# Reading a nanobody's interface with a thioredoxin family protein

The starting design is a 125-residue nanobody that sits against loops and strands of a thioredoxin family protein from a Candidatus Melainabacteria bacterium. All structures and binding effects here are computed, so experiments might tell a different story.

Target sequence: MQSIDPVEFEQIVTKTKNSKLIILDIYHDRCESCKQIEPVMEELKNDLSGNPNISFLKYDLSNPLTIYKSRKIAKELDLENLYKAQRYSGVVLFIDNNSKQVIDTLIAEYDITRYRKVIEERFKNLNS

Starting nanobody: DVQLVESGGGLVQPGGSLRLSCAASGRTFSSYRFGWFRQAPGKAREFVVAIKTNGGTVDAVSLEGRFTISRDNAKNTVYLQINSLRPEDTAVYYCASTTGVVGPALPLPEGYDYWGQGTLVTVSS

Predicted complex (target, then binder):
């Protein structure tokens, strides 16, 4: 098995463990909608980079190496069962990090304002 | 109402490719979402891939990107390109459509109002 960059791995795990809301992108490099979601995720990451309570993960199903790396991170975050249950790509999941439950889903969605609305609504509920 | 007729099924060898067509007749084609489903003998109908009116697609993860949906609004036709065929891909393939509810229902059979009669794909050794 090929190893994961330990610095990158530690940074992702630490950030996510300290967050309340996880935004999980179910990605595959042959998935056209996944490629269109990618710039939306990058803009959201930039917009929310200063918020320690919101984290971003990618379950990258493109090849055995990316699957292995994604699942190693999921195992450290108690998300392994959630990852095993995923059946569709082109999907973004919103996860309550405390319960590990999916609390919202956007499918083949390219409009960033839809993402901002879901984030705002779901994050408010998690903080109340 | 819309009527859907699948074609292009047949017997293929493992590792081969096949393109299925779904001819849609009836009202405005461009306002419909389309999905491909399949059903192997003795198994439940399984989601393959879907396409929204905006061209966005949702893929079944287990199929490893081997299945590609496309639409041609000028020909009122939806396609399913199947690559790297395996014996487990043997199934009746169904085209489905809806103008209705979006979101979580797109990969679910209950999210679709209209269905074709199916076309059989057999992958043999």
């Amino acid at each position: 098995m090929q190893s994961i960059d330990p610095v990158e791995f530690e940074q992702i795990v630490t950030k996510t463990k300290n967050s309340k809301l996880i935004i999980l992108d179910i990605y595959h490099d042959r998935c056209e909608s996944c490629k269109q979601i990618e710039p939306v995720m990058e803009e959201l990451k930039n917009d929310l980079s200063g918020n320690p309570n919101i984290s971003f993960l990618k379950y990258d199903l493109s090849n055995p190496l990316t699957i292995y790396k994604s699942r190693k991170i999921a195992k450290e975050l108690d998300l392994e069962n959630l990852y095993k249950a995923q059946r569709y790509s082109g999907v973004v999941l919103f996860i309550d990090n405390n319960s590990k439950q999916v609390i919202d889903t956007l499918i083949a969605e390219y409009d960033i304002t839809r993402y901002r609305k879901v984030i705002e609504e779901r994050f408010k509920n998690l903080n109340s | 109402d819309v009527q859907l007729v699948e074609s292009g099924g047949g017997l293929v060898q493992p590792g081969g490719s096949l393109r299925l067509s779904c001819a849609a007749s009836g009202r405005t084609f461009s306002s419909y979402r389309f999905g491909w489903f399949r059903q192997a003998p003795g198994k439940a109908r399984e989601f393959v891939v879907a396409i929204k009116t905006n061209g966005g697609t949702v893929d079944a993860v287990s199929l490893e990107g081997r299945f590609t949906i496309s639409r041609d609004n000028a020909k009122n036709t939806v396609y399913l390109q199947i690559n790297s065929l395996r014996p487990e891909d043997t199934a009746v393939y169904y085209c489905a459509s809806t103008t209705g509810v979006v979101g979580p229902a797109l990969p679910l059979p209950e999210g679709y109002d209209y269905w074709g009669q199916g076309t059989l794909v057999t992958v043999s050794s």

Numbering runs sequentially along each chain, with no antibody scheme. Residues belong to the binder unless marked as the target's.

In CDR2, Lys52 hydrogen-bonds to the backbone of target Ala108, and Val58 rests against target Ile107. The backbones of Thr57 and Asp59 bond to target Ser33 and Ser89, respectively. Framework Val61 nestles among target Leu61, Arg87, Tyr88 and Ser89, while framework Phe47 and CDR3 Pro107 both meet target Tyr88.

Each candidate is compared with the parent sequence, the best design so far.

## p.Thr57Ser/p.Val102Asn/p.Pro104Arg/p.Pro107Leu

Thr57 bonds to target Ser33. In CDR3, Val102 has no steady partner, Pro104 grazes target Ile107 and Pro107 meets target Tyr88. What happens to binding with these mutations?

Prediction: Binding increases, and this candidate becomes the parent sequence. Leu107 reaches both target Tyr88 and Ile107, Ser57 keeps the backbone bond, and Asp59 gains a hydrogen bond to target His28. Asn102 and Arg104 make little or no contact. Leucine's longer hydrophobic reach may help, though its effect is not isolated.

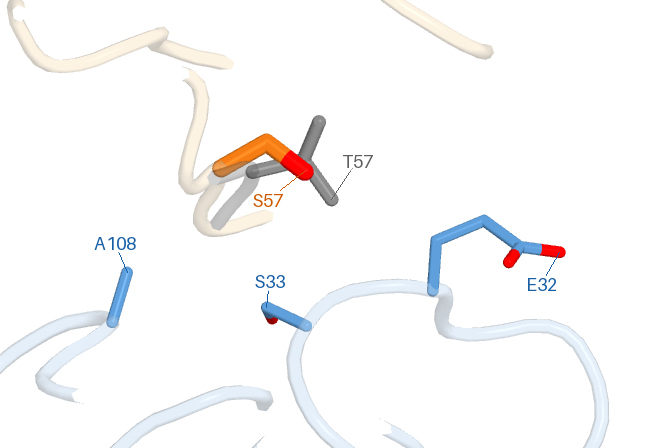
The p.Thr57Ser site, with the old side chain gray, the new one orange, and target Glu32, Ser33 and Ala108 blue. Only one of the repeated predictions is pictured each time, with dashes for its possible hydrogen bonds; the discussion ignores those that don't recur across predictions.

## p.Lys52Arg/p.Asn54Arg/p.Gly56Ala/p.Ser57Gly

In CDR2, Lys52 now forms a salt bridge with target Glu109, Asn54 and Gly56 touch target Ala108, and Ser57 bonds to target Ser33. How would binding shift?

Prediction: It would likely weaken sharply. No reliable pose emerges, so contacts cannot explain the loss, although two long arginines might crowd the loop.

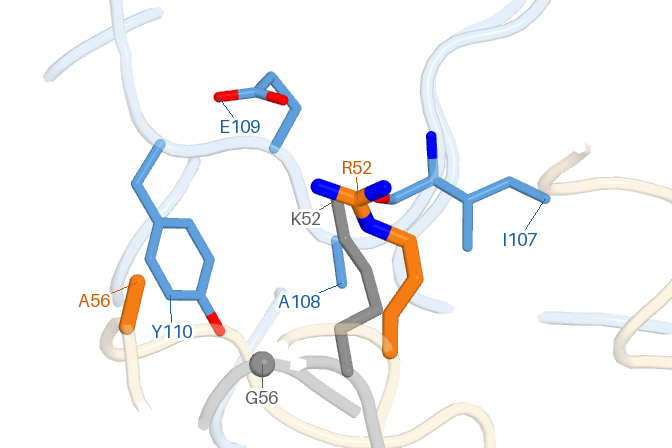
Mutations p.Lys52Arg/p.Gly56Ala, overlaid on the parent's pose beside target Ile107 through Tyr110.

## p.Lys52Arg/p.Gly56Lys/p.Ser57Tyr/p.Arg104Met

Lys52 and Ser57 engage target Glu109 and Ser33, while Gly56 and Arg104 only skim the surface. Would you expect these mutations to destabilise the complex?

Prediction: Yes, probably severely. The nanobody cannot be placed with confidence. Extra bulk in CDR2 is a plausible cause, but no single mutation can be blamed.

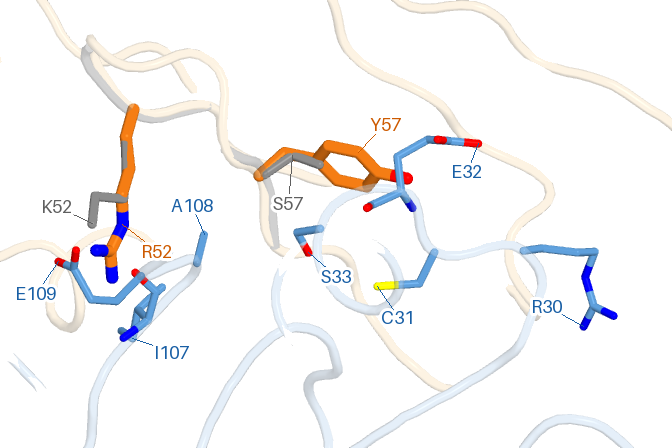
Mutations p.Lys52Arg/p.Ser57Tyr, overlaid on the parent's pose near target Ser33 and Glu109.

## p.Lys52Phe

Besides pairing with target Glu109, Lys52 hydrogen-bonds to the backbone of target Ile107 and Ala108. Does a phenylalanine candidate bind better or worse than the parent sequence?

Prediction: Worse; binding drops. Phe52 lies against target Ile107 and Ala108, and Val58 gains contact with target Tyr88. The ring offers neither charge nor hydrogen-bond donors, and packing apparently cannot repay their loss.

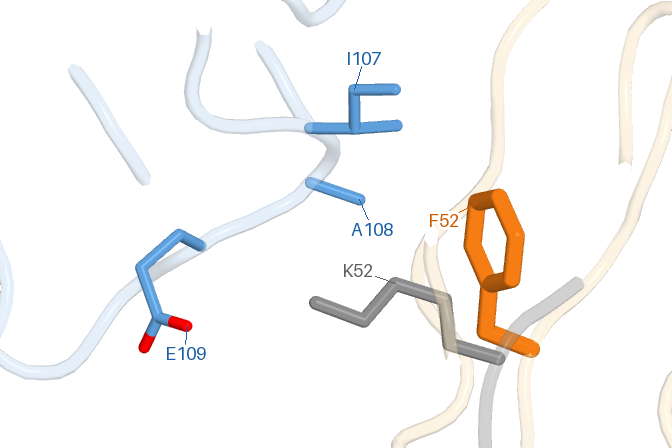
The p.Lys52Phe site beside target Ile107, Ala108 and Glu109.

## p.Lys52Tyr/p.Gly56Ala/p.Ser57Thr/p.Leu107Phe

Lys52 and Gly56 meet the loop around target Ala108, Ser57 bonds to target Ser33, and Leu107 spans target Tyr88 and Ile107. What happens when all four grow?

Prediction: Binding decreases steeply, with no dependable pose. Losing lysine's charge may contribute, as it seems to with phenylalanine.

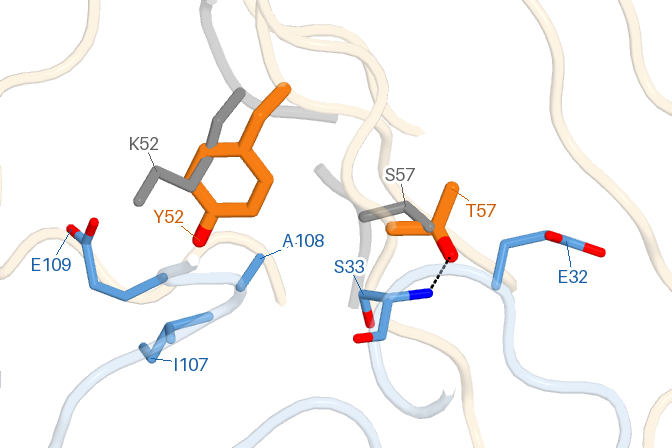
Mutations p.Lys52Tyr/p.Ser57Thr near target Ser33, Ala108 and Glu109.

## p.Val58Ile/p.Asp59His/p.Arg104Glu/p.Leu107Ile

Asp59 hydrogen-bonds to target His28 and Ser89. Val58, Leu107 and, faintly, Arg104 touch target Ile107. How would binding respond to these replacements?

Prediction: It would probably weaken greatly. The binding mode is uncertain, but a bulkier, largely neutral histidine may be a poor substitute for aspartate's compact carboxylate.

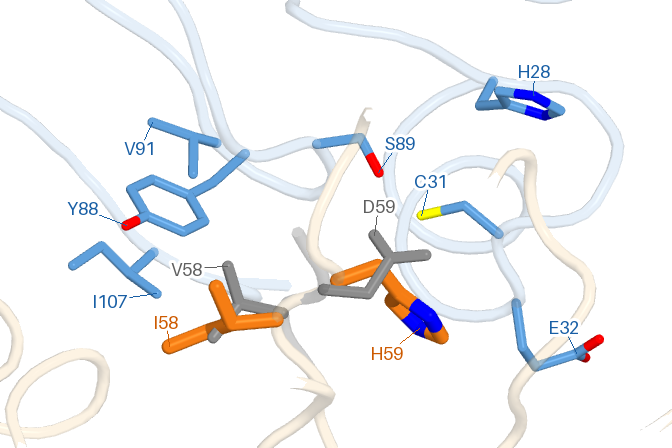
Mutations p.Val58Ile/p.Asp59His near target His28, Ser89 and Ile107.

## p.Asp59Lys/p.Gly103Tyr/p.Leu107Tyr

Asp59 links target His28 and Ser89, while in CDR3 Gly103 brushes target Ile107 and Leu107 presses against it. Would these mutations destabilise the complex?

Prediction: Yes, likely by a wide margin, and no convincing pose remains. The charge reversal at binder position 59 or crowding by the tyrosines could be responsible.

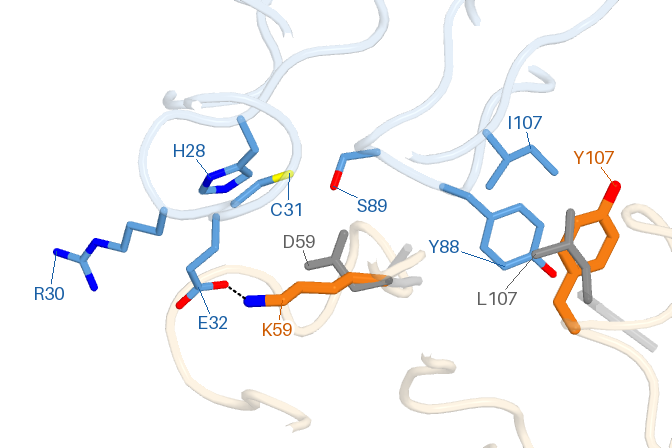
Mutations p.Asp59Lys/p.Leu107Tyr near target His28, Tyr88 and Ser89.

## p.Gly56Glu

Gly56, in CDR2, lightly touches target Ala108 and Tyr110. Is binding better or worse with glutamate here?

Prediction: Far worse; this mutation alone leaves no trustworthy pose. The loop may depend on glycine's small size or backbone freedom, so sparse contact need not mean a position is free to change.

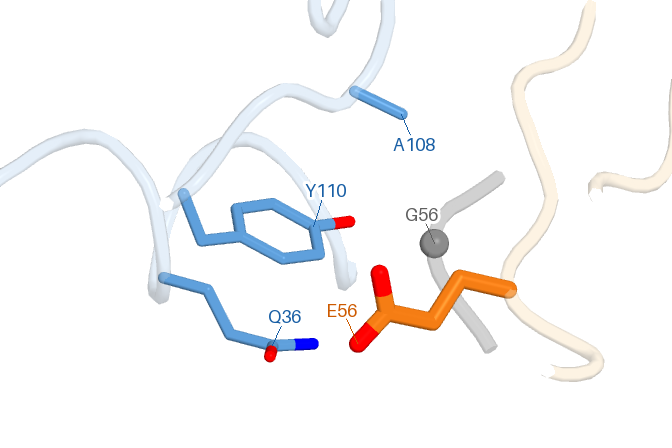
The p.Gly56Glu site beside target Gln36, Ala108 and Tyr110.

## p.Lys52Val/p.Gly56Val/p.Asp59Leu/p.Arg104Ser

Lys52 and Asp59 make polar contacts with target Glu109 and His28, while Gly56 and Arg104 make only glancing ones. What happens as CDR2 turns more hydrophobic?

Prediction: Binding decreases drastically, and placement is unresolved. Removing two bonding side chains along with the glycine probably compounds the damage.

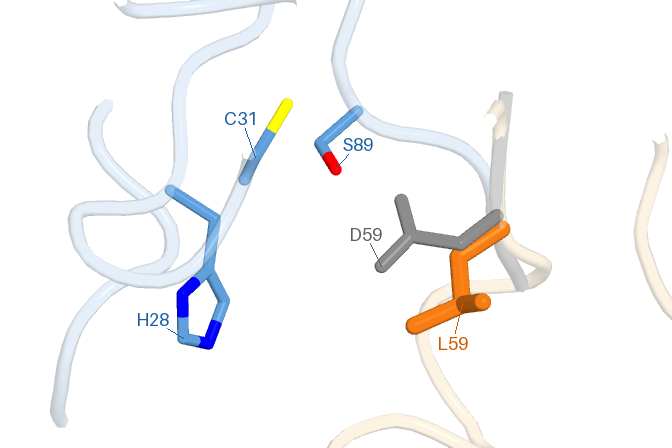
The p.Asp59Leu site beside target His28, Cys31 and Ser89.

## p.Val101Thr

Val101, in CDR3, has no lasting contact with the target. How would binding shift with threonine in its place?

Prediction: It would probably strengthen, and the mutation is carried forward. Thr101 also lacks a steady partner, and Asp59 loses a hydrogen bond to target Ser89 while keeping their backbone pairing. The contacts do not explain this gain.

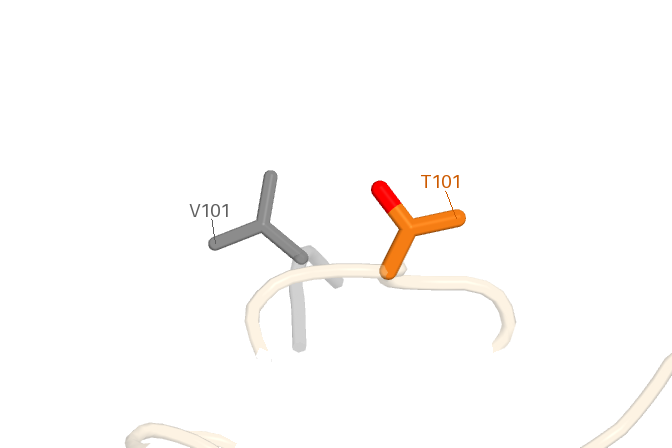
The p.Val101Thr site, with no target residue near enough to draw.

## p.Gly103Arg

Gly103 just reaches target Ile107. Would you expect a long, positive side chain here to destabilise the complex?

Prediction: Yes, the complex is likely destabilised. Arg103 lands near target Arg114, and repulsion between like charges may outweigh the contacts that Asp59 and Val61 gain with target Ser89.

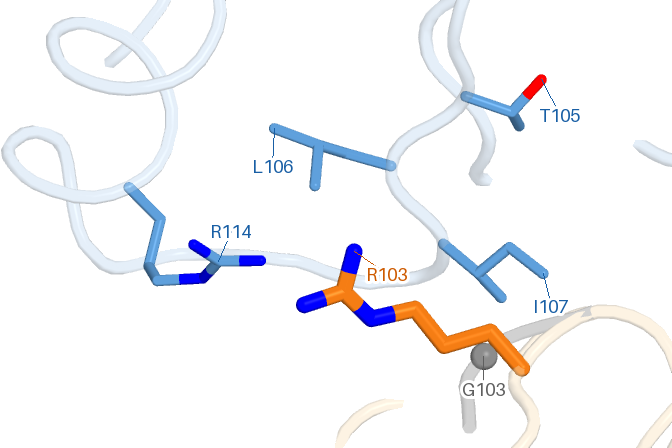
The p.Gly103Arg site beside target Thr105, Leu106, Ile107 and Arg114.

## p.Asn54Asp/p.Ser57Tyr/p.Asp59Asn/p.Leu107Ile

Asn54 skims target Ala108 and Tyr110, Ser57 and Asp59 bond to target Ser33 and His28, and Leu107 covers target Tyr88 and Ile107. Does this candidate bind better or worse than the parent sequence?

Prediction: Much worse, with no credible pose to inspect. Moving CDR2's negative charge away from target His28 may hurt, as may tyrosine's bulk.

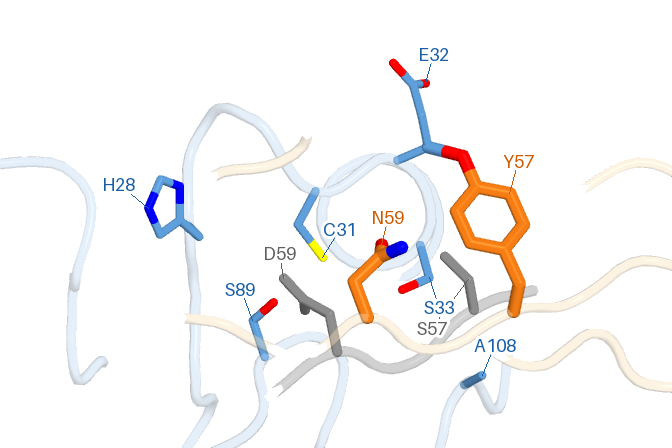
Mutations p.Ser57Tyr/p.Asp59Asn near target His28, Ser33 and Ser89.

## p.Lys52Phe/p.Gly103Arg/p.Leu106Ala

Lys52 holds target Glu109 and the backbone of target Ile107 and Ala108. Gly103 and Leu106, in CDR3, graze target Ile107. What happens when these mutations arrive together?

Prediction: Binding increases, and all three enter the parent sequence. Phe52 packs against target Ile107 and Ala108, while Arg103 takes over the hydrogen bonds to their backbone. Asn54 also bonds to target Ala108, and Arg104 settles against target Ile107.

Phe52 and Arg103 are each unfavorable alone, yet together they seem to divide lysine's job, one supplying packing and the other hydrogen bonds. Ala106 has no steady contact and might make room, but its share is untested.

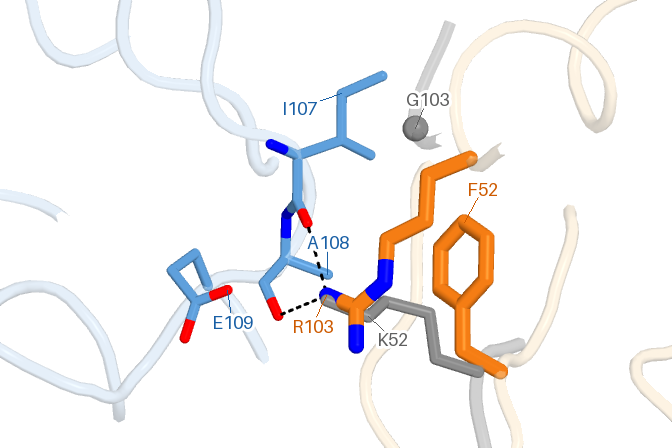
Mutations p.Lys52Phe/p.Gly103Arg beside target Ile107, Ala108 and Glu109.

## p.Tyr32Ser/p.Arg33Asn/p.Thr98Ser/p.Gly100Thr

Tyr32 and Arg33 lie in CDR1, Thr98 and Gly100 in CDR3, and none consistently touches the target. How would binding shift?

Prediction: It would probably strengthen, making this the parent sequence. The new residues also stay off the interface, but Arg103 gains a salt bridge with target Glu109, while Val58 loses its packing against target Ile107. An indirect adjustment of the loops may be at work.

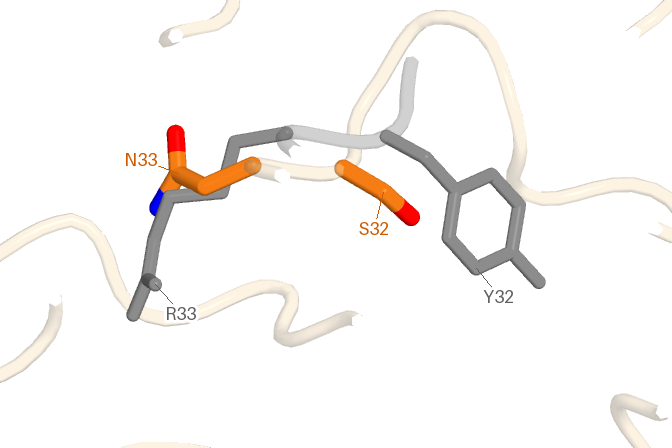
Mutations p.Tyr32Ser/p.Arg33Asn, with no target residue close enough to show.

## p.Phe52Leu/p.Gly56Pro/p.Ser57Glu/p.Asp59Tyr

Phe52 covers target Ile107 and Ala108, Gly56 brushes target Tyr110, and Ser57 and Asp59 bond to target Ser33 and His28. Would these mutations destabilise the complex?

Prediction: Yes, probably heavily. Pro56 meets target Tyr110, and Glu57 and Tyr59 retain their backbone bonds. However, Leu52 loses steady contact, the link to target His28 disappears, and Asn54 loses its bond to target Ala108. These losses plausibly dominate.

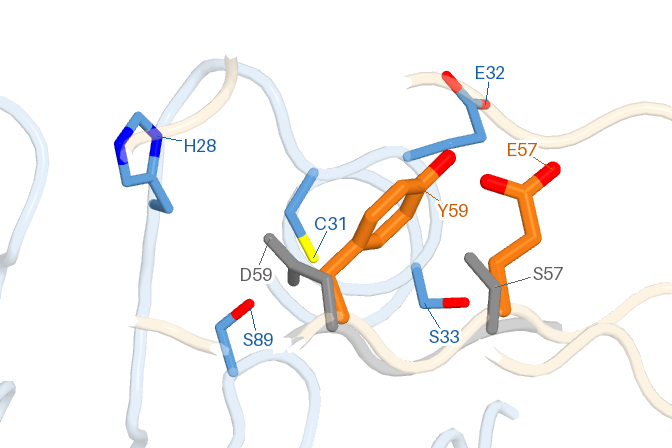
Mutations p.Ser57Glu/p.Asp59Tyr near target His28, Ser33 and Ser89.

## p.Asp59Glu/p.Arg103Ser/p.Leu107Phe

Asp59 bonds to target His28, Arg103 grips target Ile107 through Glu109, and Leu107 rests on target Tyr88. Does this candidate bind better or worse?

Prediction: Far worse. Glu59 touches target Cys31 instead of target His28, and Ser103 only grazes target Ile107. Added packing by Phe107, Val58 and Val61 apparently cannot replace the missing hydrogen bonds and salt bridge.

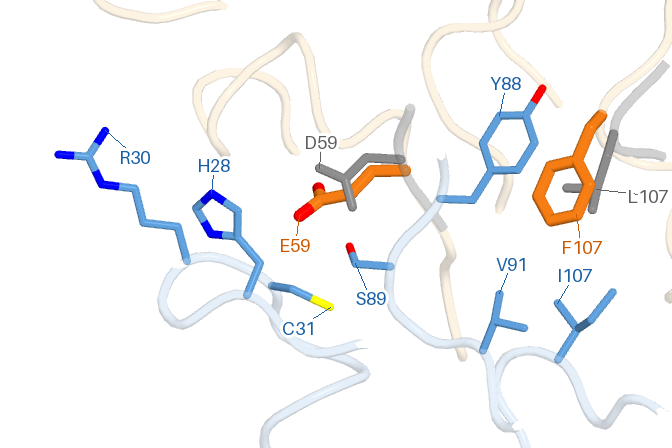
Mutations p.Asp59Glu/p.Leu107Phe near target His28, Cys31, Tyr88 and Ile107.

## p.Phe52Leu/p.Gly56Asn/p.Arg104Lys/p.Leu108Ile

Phe52 lies on target Ile107 and Ala108. Gly56 skims target Ala108, while CDR3's Arg104 and Leu108 brush target Ile107 and Tyr88, respectively. What happens to binding here?

Prediction: Binding decreases sharply, despite new contacts. Asn56 bonds to the backbone of target Ala108 and Lys104 packs against target Ile107, but Leu52 scarcely reaches the target, Asn54 loses its bond, and Asp59 no longer packs against target His28. Giving up the ring and the glycine may cost more than the additions return.

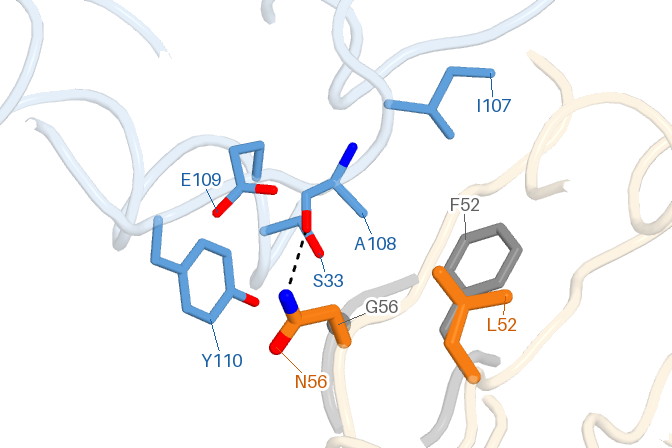
Mutations p.Phe52Leu/p.Gly56Asn near target Ile107, Ala108 and Tyr110.

## What this target wants from a binder

The best design carries p.Tyr32Ser/p.Arg33Asn/p.Lys52Phe/p.Thr57Ser/p.Thr98Ser/p.Gly100Thr/p.Val101Thr/p.Val102Asn/p.Gly103Arg/p.Pro104Arg/p.Leu106Ala/p.Pro107Leu. It is predicted to bind far better than the start, through a confidently modelled interface.

Final nanobody: DVQLVESGGGLVQPGGSLRLSCAASGRTFSSSNFGWFRQAPGKAREFVVAIFTNGGSVDAVSLEGRFTISRDNAKNTVYLQINSLRPEDTAVYYCASSTTTNRRAALLPEGYDYWGQGTLVTVSS

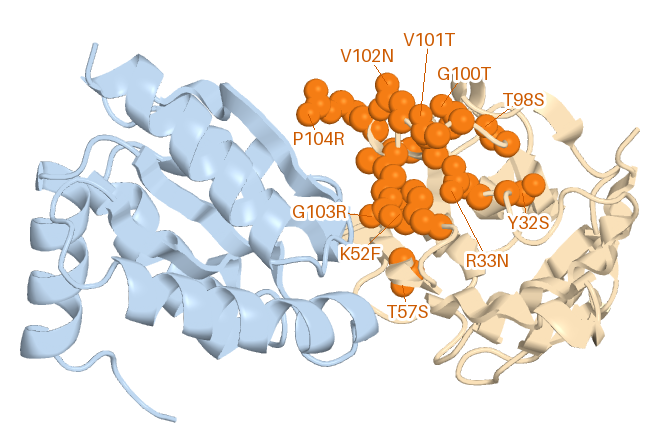
The whole final complex, with the target pale blue, the binder pale orange, and side chains that differ from the start as orange spheres.

The predictions favor a positively charged hydrogen-bond donor facing target Ile107 through Glu109. Lys52 can serve, but the best design uses Arg103 together with aromatic Phe52, supported by Asn54.

They also favor a short carboxylate, Asp59, at target His28, and hydrophobic Phe47, Val61 and Leu107 around target Tyr88. The backbones of Ser57, Asp59, Val61 and framework Glu64 add bonds to target Ser33, Ser89, Arg87 and Arg30, respectively.

They argue against removing Lys52 without a substitute donor, or placing positive charge beside target Arg114. Gly56 and Asp59 look best left alone: every candidate replacing either is predicted to bind far worse, although only Gly56 is tested by itself.